User: The target is a bacterial nucleic acid-binding protein.

Target sequence: MPIKHVIINASPLITLYKSKLADLLPQLFGQVNVPPAVWREVTACKDDIAAQSLPQATWANQLETITIDPKVSAWDLGAGESEVLSYALAHSDYTALLDDTAARRCAVSLKIPTLGTGGINVFAKRRGIIPSVAEPIQSLQNAGLWLSESLVQLLKQQAGE

Starting binder: MSLEDRYDRMLMKASFLMNFINDNQGEMSPETVAALIAELKYQFKILDELEEEIEEEEEAAAQ

Modelled complex:
Amino acid sequence: MPIKHVIINASPLITLYKSKLADLLPQLFGQVNVPPAVWREVTACKDDIAAQSLPQATWANQLETITIDPKVSAWDLGAGESEVLSYALAHSDYTALLDDTAARRCAVSLKIPTLGTGGINVFAKRRGIIPSVAEPIQSLQNAGLWLSESLVQLLKQQAGE
Amino acid sequence: MSLEDRYDRMLMKASFLMNFINDNQGEMSPETVAALIAELKYQFKILDELEEEIEEEEEAAAQ
């Protein structure tokens, strides 16, 4: 069964738009929930492709006010990450899409399932949506996503067969 | 548990291990990283096998 309920942080959303892979999101997850802090961050710079594209994305559900859980605020994360994690903590059927290491450590401590931008592409490959992860991995790295070299090599080997 | 449920669980385990390697590689010995990479390769092999089983069930049901 695919993951059905997701809430996304700004970093993976911006990175996917810059790498021309944002269309994977509706194909994998259908509707993607975007917290208010994330929406504001993504749309703040009007020259960015993500800022121009997100308001037109019919699959992007702009959420209303999210109450920050004290267990999340203790981690002193960014506003978007705090909203993503607080929402996912309150909704056990949600997966948090985020890339920041501190945010992932918070999620682990609170048992919130997460998926990163690299993982989104692996998921898309295994569901047959894209034929390979090698080209997308390069595009993601060019868009600023950091991936360990050992992991990059493994992912490219899996994609290349 | 259904094949689809087993697949989803294994995919999330693989995603967790990927994140762990990515977040912590600089703090681990090369031998530890290699062991975790080998475990991830094993998890991908399990995913491959489950995908084949799911496809076989779908083909059988279509006949």

All structures and binding changes here come from computational predictions, not measurements.

What happens with binder replacements Leu40 to Arg and Lys41 to Arg?

Expert: Predicted binding is weaker. Both original residues sit on the binder's second helix, against target Leu154, and the variant cannot be placed reliably. A charge at position 40 may suit that hydrophobic contact poorly, but the two replacements cannot be judged separately.

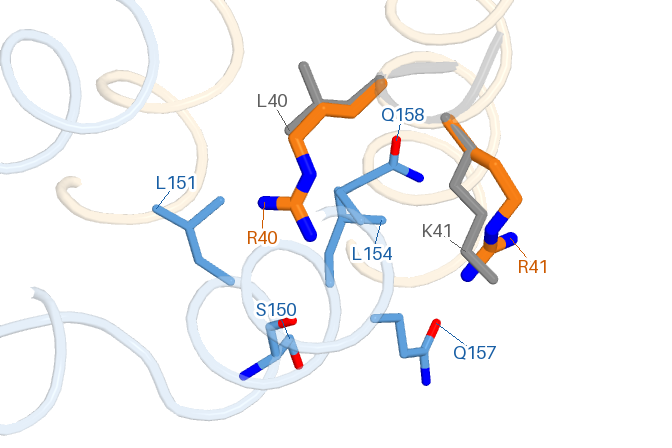
Leu40 to Arg and Lys41 to Arg are overlaid on the earlier pose near target Leu154, with old side chains gray, new ones orange and target residues blue. Throughout, dashed lines are the polar contacts of just the one model drawn; the discussion ignores those that don't recur across predictions.

User: What about Met12 to Leu in the binder's first helix?

Expert: It is predicted to be harmless, with no gain. Methionine touches target Ile3, Pro113 and Thr114, while leucine keeps Ile3 and trades the others for Leu115. Either hydrophobic side chain seems to serve this patch. The starting design remains the running best.

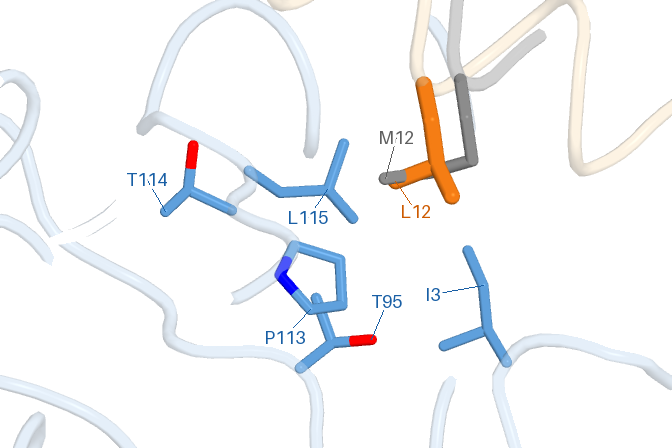
Met12 to Leu is shown with target Ile3, Pro113, Thr114 and Leu115.

User: And Ile37 to Tyr, on the second helix?

Expert: This is expected to reduce affinity, so it is not kept. Isoleucine rests against target Ser150 and Leu154. The variant has no dependable bound structure, leaving the cause unclear.

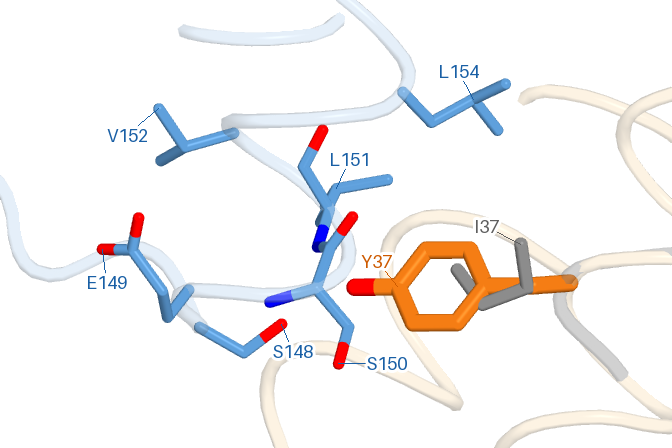
Ile37 to Tyr is overlaid on the earlier pose beside target Ser148, Ser150, Leu151 and Leu154.

User: How does the binder fare with Asp8 to Leu plus Glu51 to Gly?

Expert: The pair is predicted to be harmful and is dropped. Binder Asp8, on the first helix, touches target Met1 and forms a salt bridge with Arg127. Binder Glu51, on the second, pairs with target Arg126. The new contacts are uncertain, but removing two acids that face arginines plausibly costs electrostatic attraction.

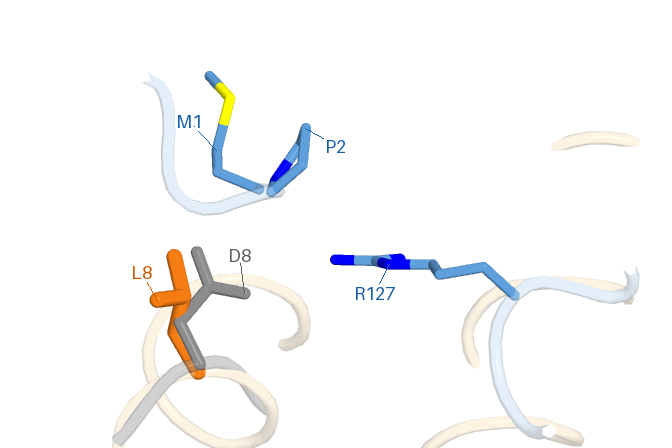
Asp8 to Leu is overlaid on the earlier pose near target Met1, Pro2 and Arg127.

User: What does Leu47 to Ala do?

Expert: Predicted binding is about the same, and the running best stands. This second-helix leucine lies against target Arg126, which alanine hardly reaches. Binder Leu11 picks up a contact with that arginine, which may compensate.

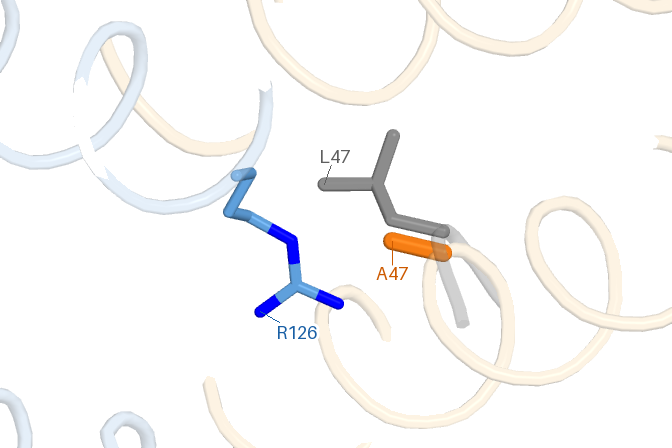
Leu47 to Ala is shown beside target Arg126.

User: Suppose Gln25 to Glu is combined with Ile37 to Tyr.

Expert: Predicted binding is stronger, making this variant the running best. On the first helix, binder Gln25 hydrogen-bonds to target Ser148 and Ser150; glutamate keeps only the Ser148 bond. Tyrosine retains isoleucine's contacts with target Ser150 and Leu154, adds packing against Leu151, and hydrogen-bonds to Ser148 and the Leu151 backbone.

A ring with a hydroxyl seems suited to this mix of leucines and serines. Yet tyrosine alone is predicted to be harmful, so its effect appears to depend on position 25. No variant tests the glutamate alone.

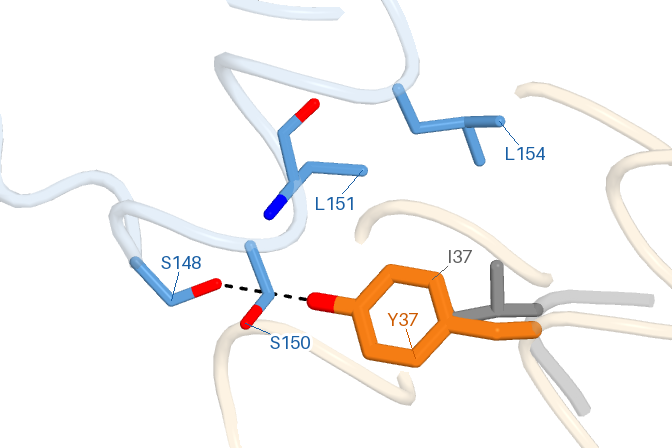
Ile37 to Tyr is shown with target Ser148, Ser150, Leu151 and Leu154.

User: From that design, what about Asp48 to Tyr?

Expert: It is expected to reduce affinity sharply, so aspartate stays. This second-helix acid forms a salt bridge with target Arg126, and no clear binding arrangement emerges with tyrosine. Lost charge, added bulk or both could be responsible.

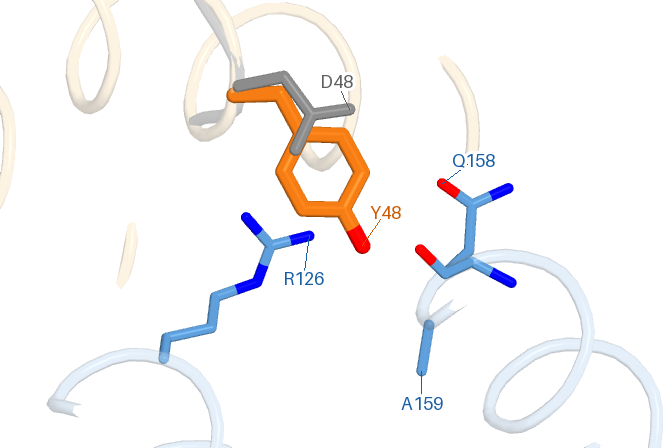
Asp48 to Tyr is overlaid on the earlier pose near target Arg126, Gln158 and Ala159.

User: How about Met18 to Phe with Asn24 to Asp, both on the first helix?

Expert: Predicted binding is much weaker, and neither is kept. Binder Met18 fits among target Gly118, Val122, Leu151 and Leu155, while binder Asn24 hydrogen-bonds to target Arg105. The variant's placement is uncertain. A rigid ring may not fit where flexible methionine does, though the aspartate could also contribute.

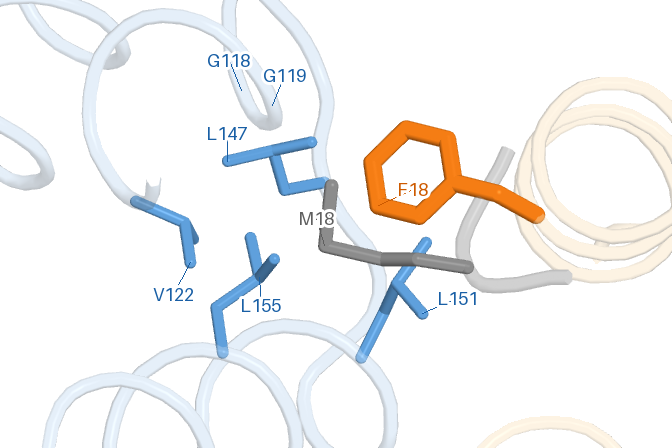
Met18 to Phe is shown among target Gly118, Val122, Leu151 and Leu155.

User: What follows from Glu51 to Trp?

Expert: This replacement is predicted to be very harmful and is discarded. Glutamate's salt bridge with target Arg126 is impossible for a bulky, neutral tryptophan, and the variant lacks a trustworthy pose. Together with the result at binder position 48, this suggests that the arginine favors acidic neighbors.

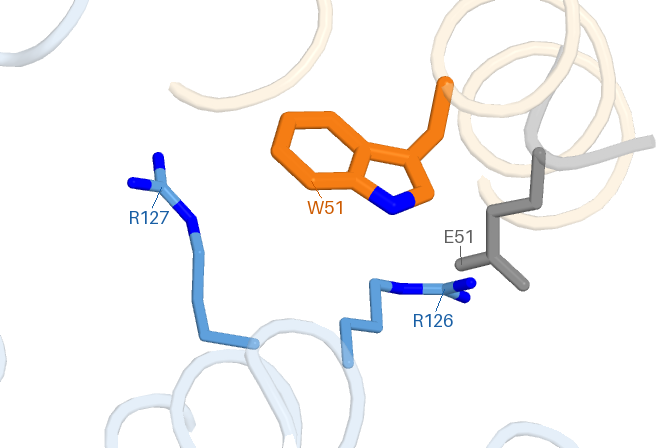
Glu51 to Trp is shown with target Arg126 and Arg127.

User: And Asp8 to Val?

Expert: Weaker binding is predicted, leaving the running best unchanged. Here the aspartate touches target Pro2 and pairs with Arg127. Valine's contacts cannot be assigned with confidence, but it offers no charge and is generally a poor helix former, either of which might matter.

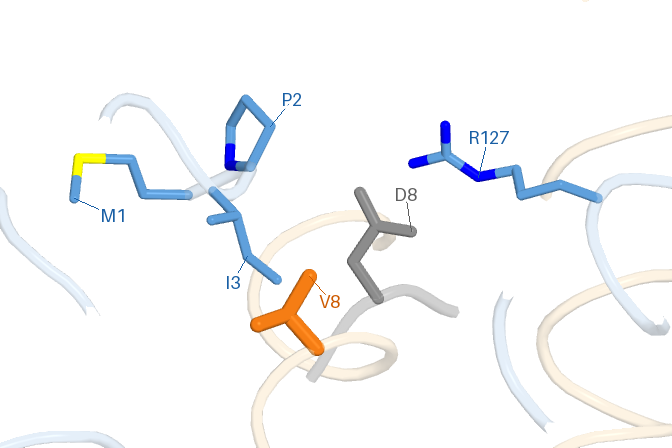
Asp8 to Val is shown near target Met1, Pro2, Ile3 and Arg127.

User: What happens with Phe16 to Gln?

Expert: It is expected to enhance affinity greatly, and the variant becomes the running best. The first-helix phenylalanine leans on target Val108, whereas glutamine only grazes target Pro113 and Thr114. Nearby, binder Asn19 gains a hydrogen bond to target Thr114. Removing the ring may let the helix settle better, but these contacts do not explain so large a change.

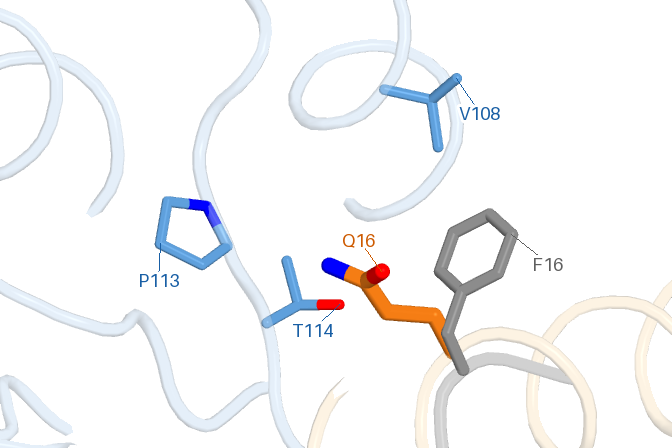
Phe16 to Gln is shown with target Val108, Pro113 and Thr114.

User: What about Asn19 to Tyr together with Glu25 to His?

Expert: Predicted binding is far weaker, so both are set aside. Tyrosine keeps asparagine's contact with target Arg104 and reaches Leu151, but loses the Thr114 hydrogen bond. Histidine gives up glutamate's bond to target Ser148 and finds no lasting partner.

Elsewhere, binder Asn22 loses its packing and backbone hydrogen bond with target Trp146, and binder Met18 loses target Val122. Binder Tyr7 and Leu11 gain contacts with target Arg126 and Gln158, respectively. The first helix seems to shift, though either replacement could be the cause.

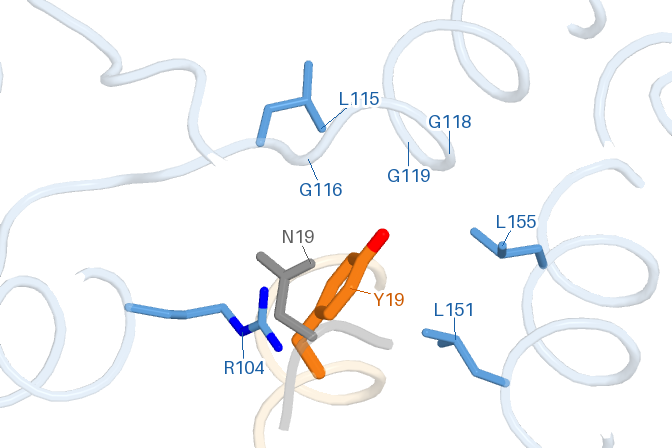
Asn19 to Tyr is shown with target Arg104, Leu115, Leu151 and Leu155.

User: How does Ala14 to Ile turn out?

Expert: It is predicted to be helpful and joins the running best. Alanine, on the first helix, makes no consistent target contact. Isoleucine just brushes target Val122, and binder Leu11 gains a contact with target Arg126. The larger hydrophobic side chain may fill spare room, although the direct contact is slight.

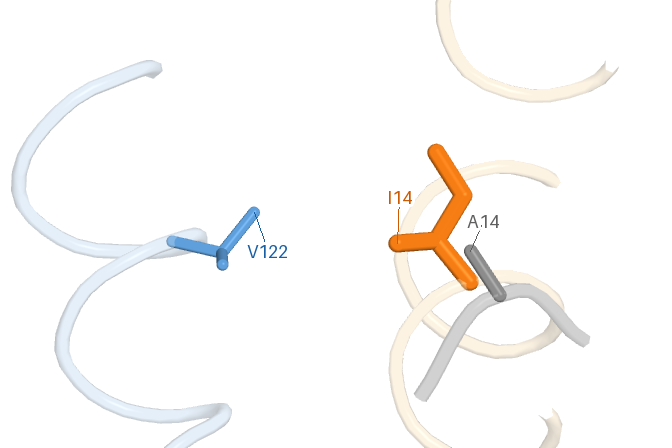
Ala14 to Ile is shown beside target Val122.

User: And Tyr37 to Thr?

Expert: Much weaker binding is predicted, so tyrosine stays. Threonine keeps only the contact with target Leu154, losing the packing against Ser150 and Leu151 and the hydrogen bonds to Ser148 and the Leu151 backbone. Binder Glu25 gains a bond to target Ser150, evidently without making up the loss. In this background, tyrosine's reach and hydroxyl appear important.

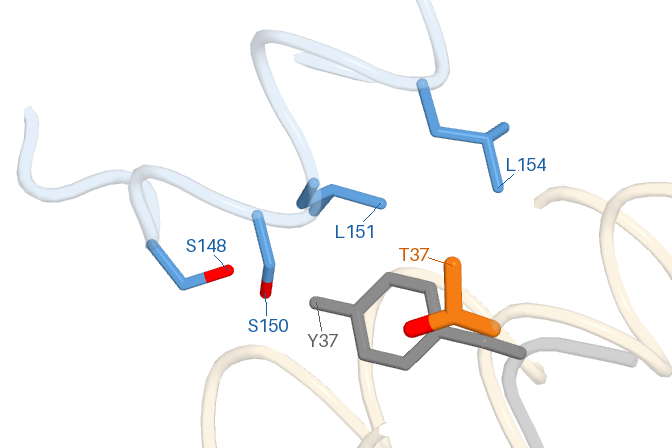
Tyr37 to Thr is shown with target Ser148, Ser150, Leu151 and Leu154.

User: What does Asn19 to Gly do?

Expert: Expected affinity is essentially unchanged, and asparagine is retained. In the running best it lies against target Arg104, without the earlier Thr114 bond. Glycine scarcely meets that arginine, but binder Asp23 now packs against it, and binder Met18 and Phe44 gain contacts with target Gly118 and Arg126, respectively. The asparagine side chain therefore looks dispensable.

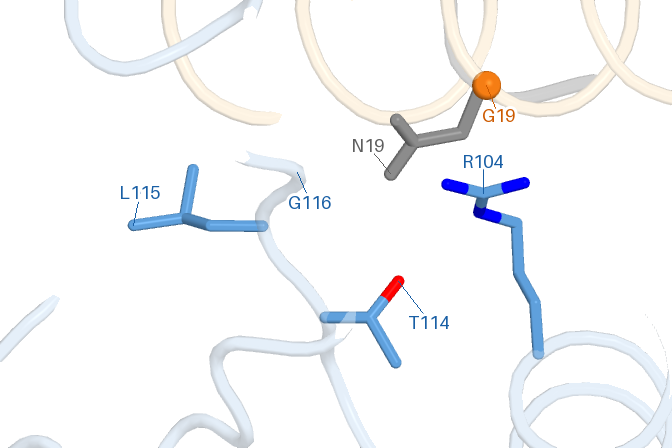
Asn19 to Gly is shown with target Arg104, Thr114, Leu115 and Gly116.

User: What about Leu47 to Ala in this background?

Expert: Again it is predicted to be harmless without helping, and it is not adopted. Alanine gives up most of leucine's contact with target Arg126. Binder Tyr7 gains a contact with that arginine, while binder Met12 loses target Leu115. Similar outcomes in two backgrounds suggest that this leucine contributes little.

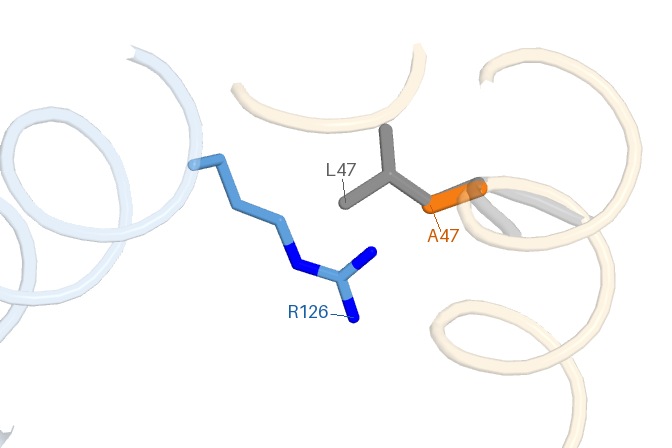
Leu47 to Ala is shown next to target Arg126.

User: Which design is best overall, and what does this target want from a binder?

Expert: The best carries Ala14 to Ile, Phe16 to Gln, Gln25 to Glu and Ile37 to Tyr, and its predicted binding is much stronger than the starting design's.

Final binder: MSLEDRYDRMLMKISQLMNFINDNEGEMSPETVAALYAELKYQFKILDELEEEIEEEEEAAAQ

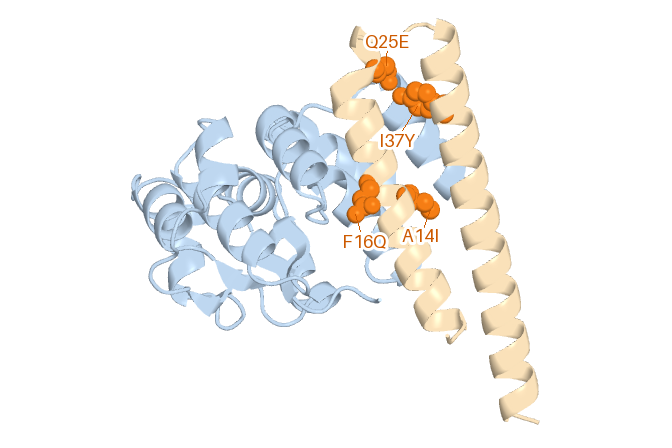
The whole final complex shows the target in pale blue and the binder in pale orange, with side chains that differ from the start as orange spheres.

The predictions favor a hydrophobic center, with binder Met18, Leu40 and Phe44 covering the target patch of Val122, Leu151, Leu154 and Leu155. Binder Leu11 and Met12 extend that packing to target Phe123 and Ile3. Isoleucine is preferred to alanine at binder position 14, and glutamine is strongly preferred to phenylalanine at 16.

Around this center they favor matched polar groups. Binder Tyr37, accompanied by Glu25, bonds to target Ser148, and binder Asn22 holds the backbone of the same loop. Acids face the target's arginines: binder Asp8 meets Arg127, Asp48 and Glu51 meet Arg126, and the untested Asp23 and Glu27 meet Arg104 and Arg105, respectively.

Leucine at binder position 12, glycine at 19 and alanine at 47 appear tolerated. The predictions argue against trading the acids at 8, 48 or 51 for hydrophobic or aromatic residues, or shortening Tyr37 to threonine. Arginines at 40 and 41, Phe18 with Asp24, and Tyr19 with His25 are also disfavored in the binder, though only tested as pairs.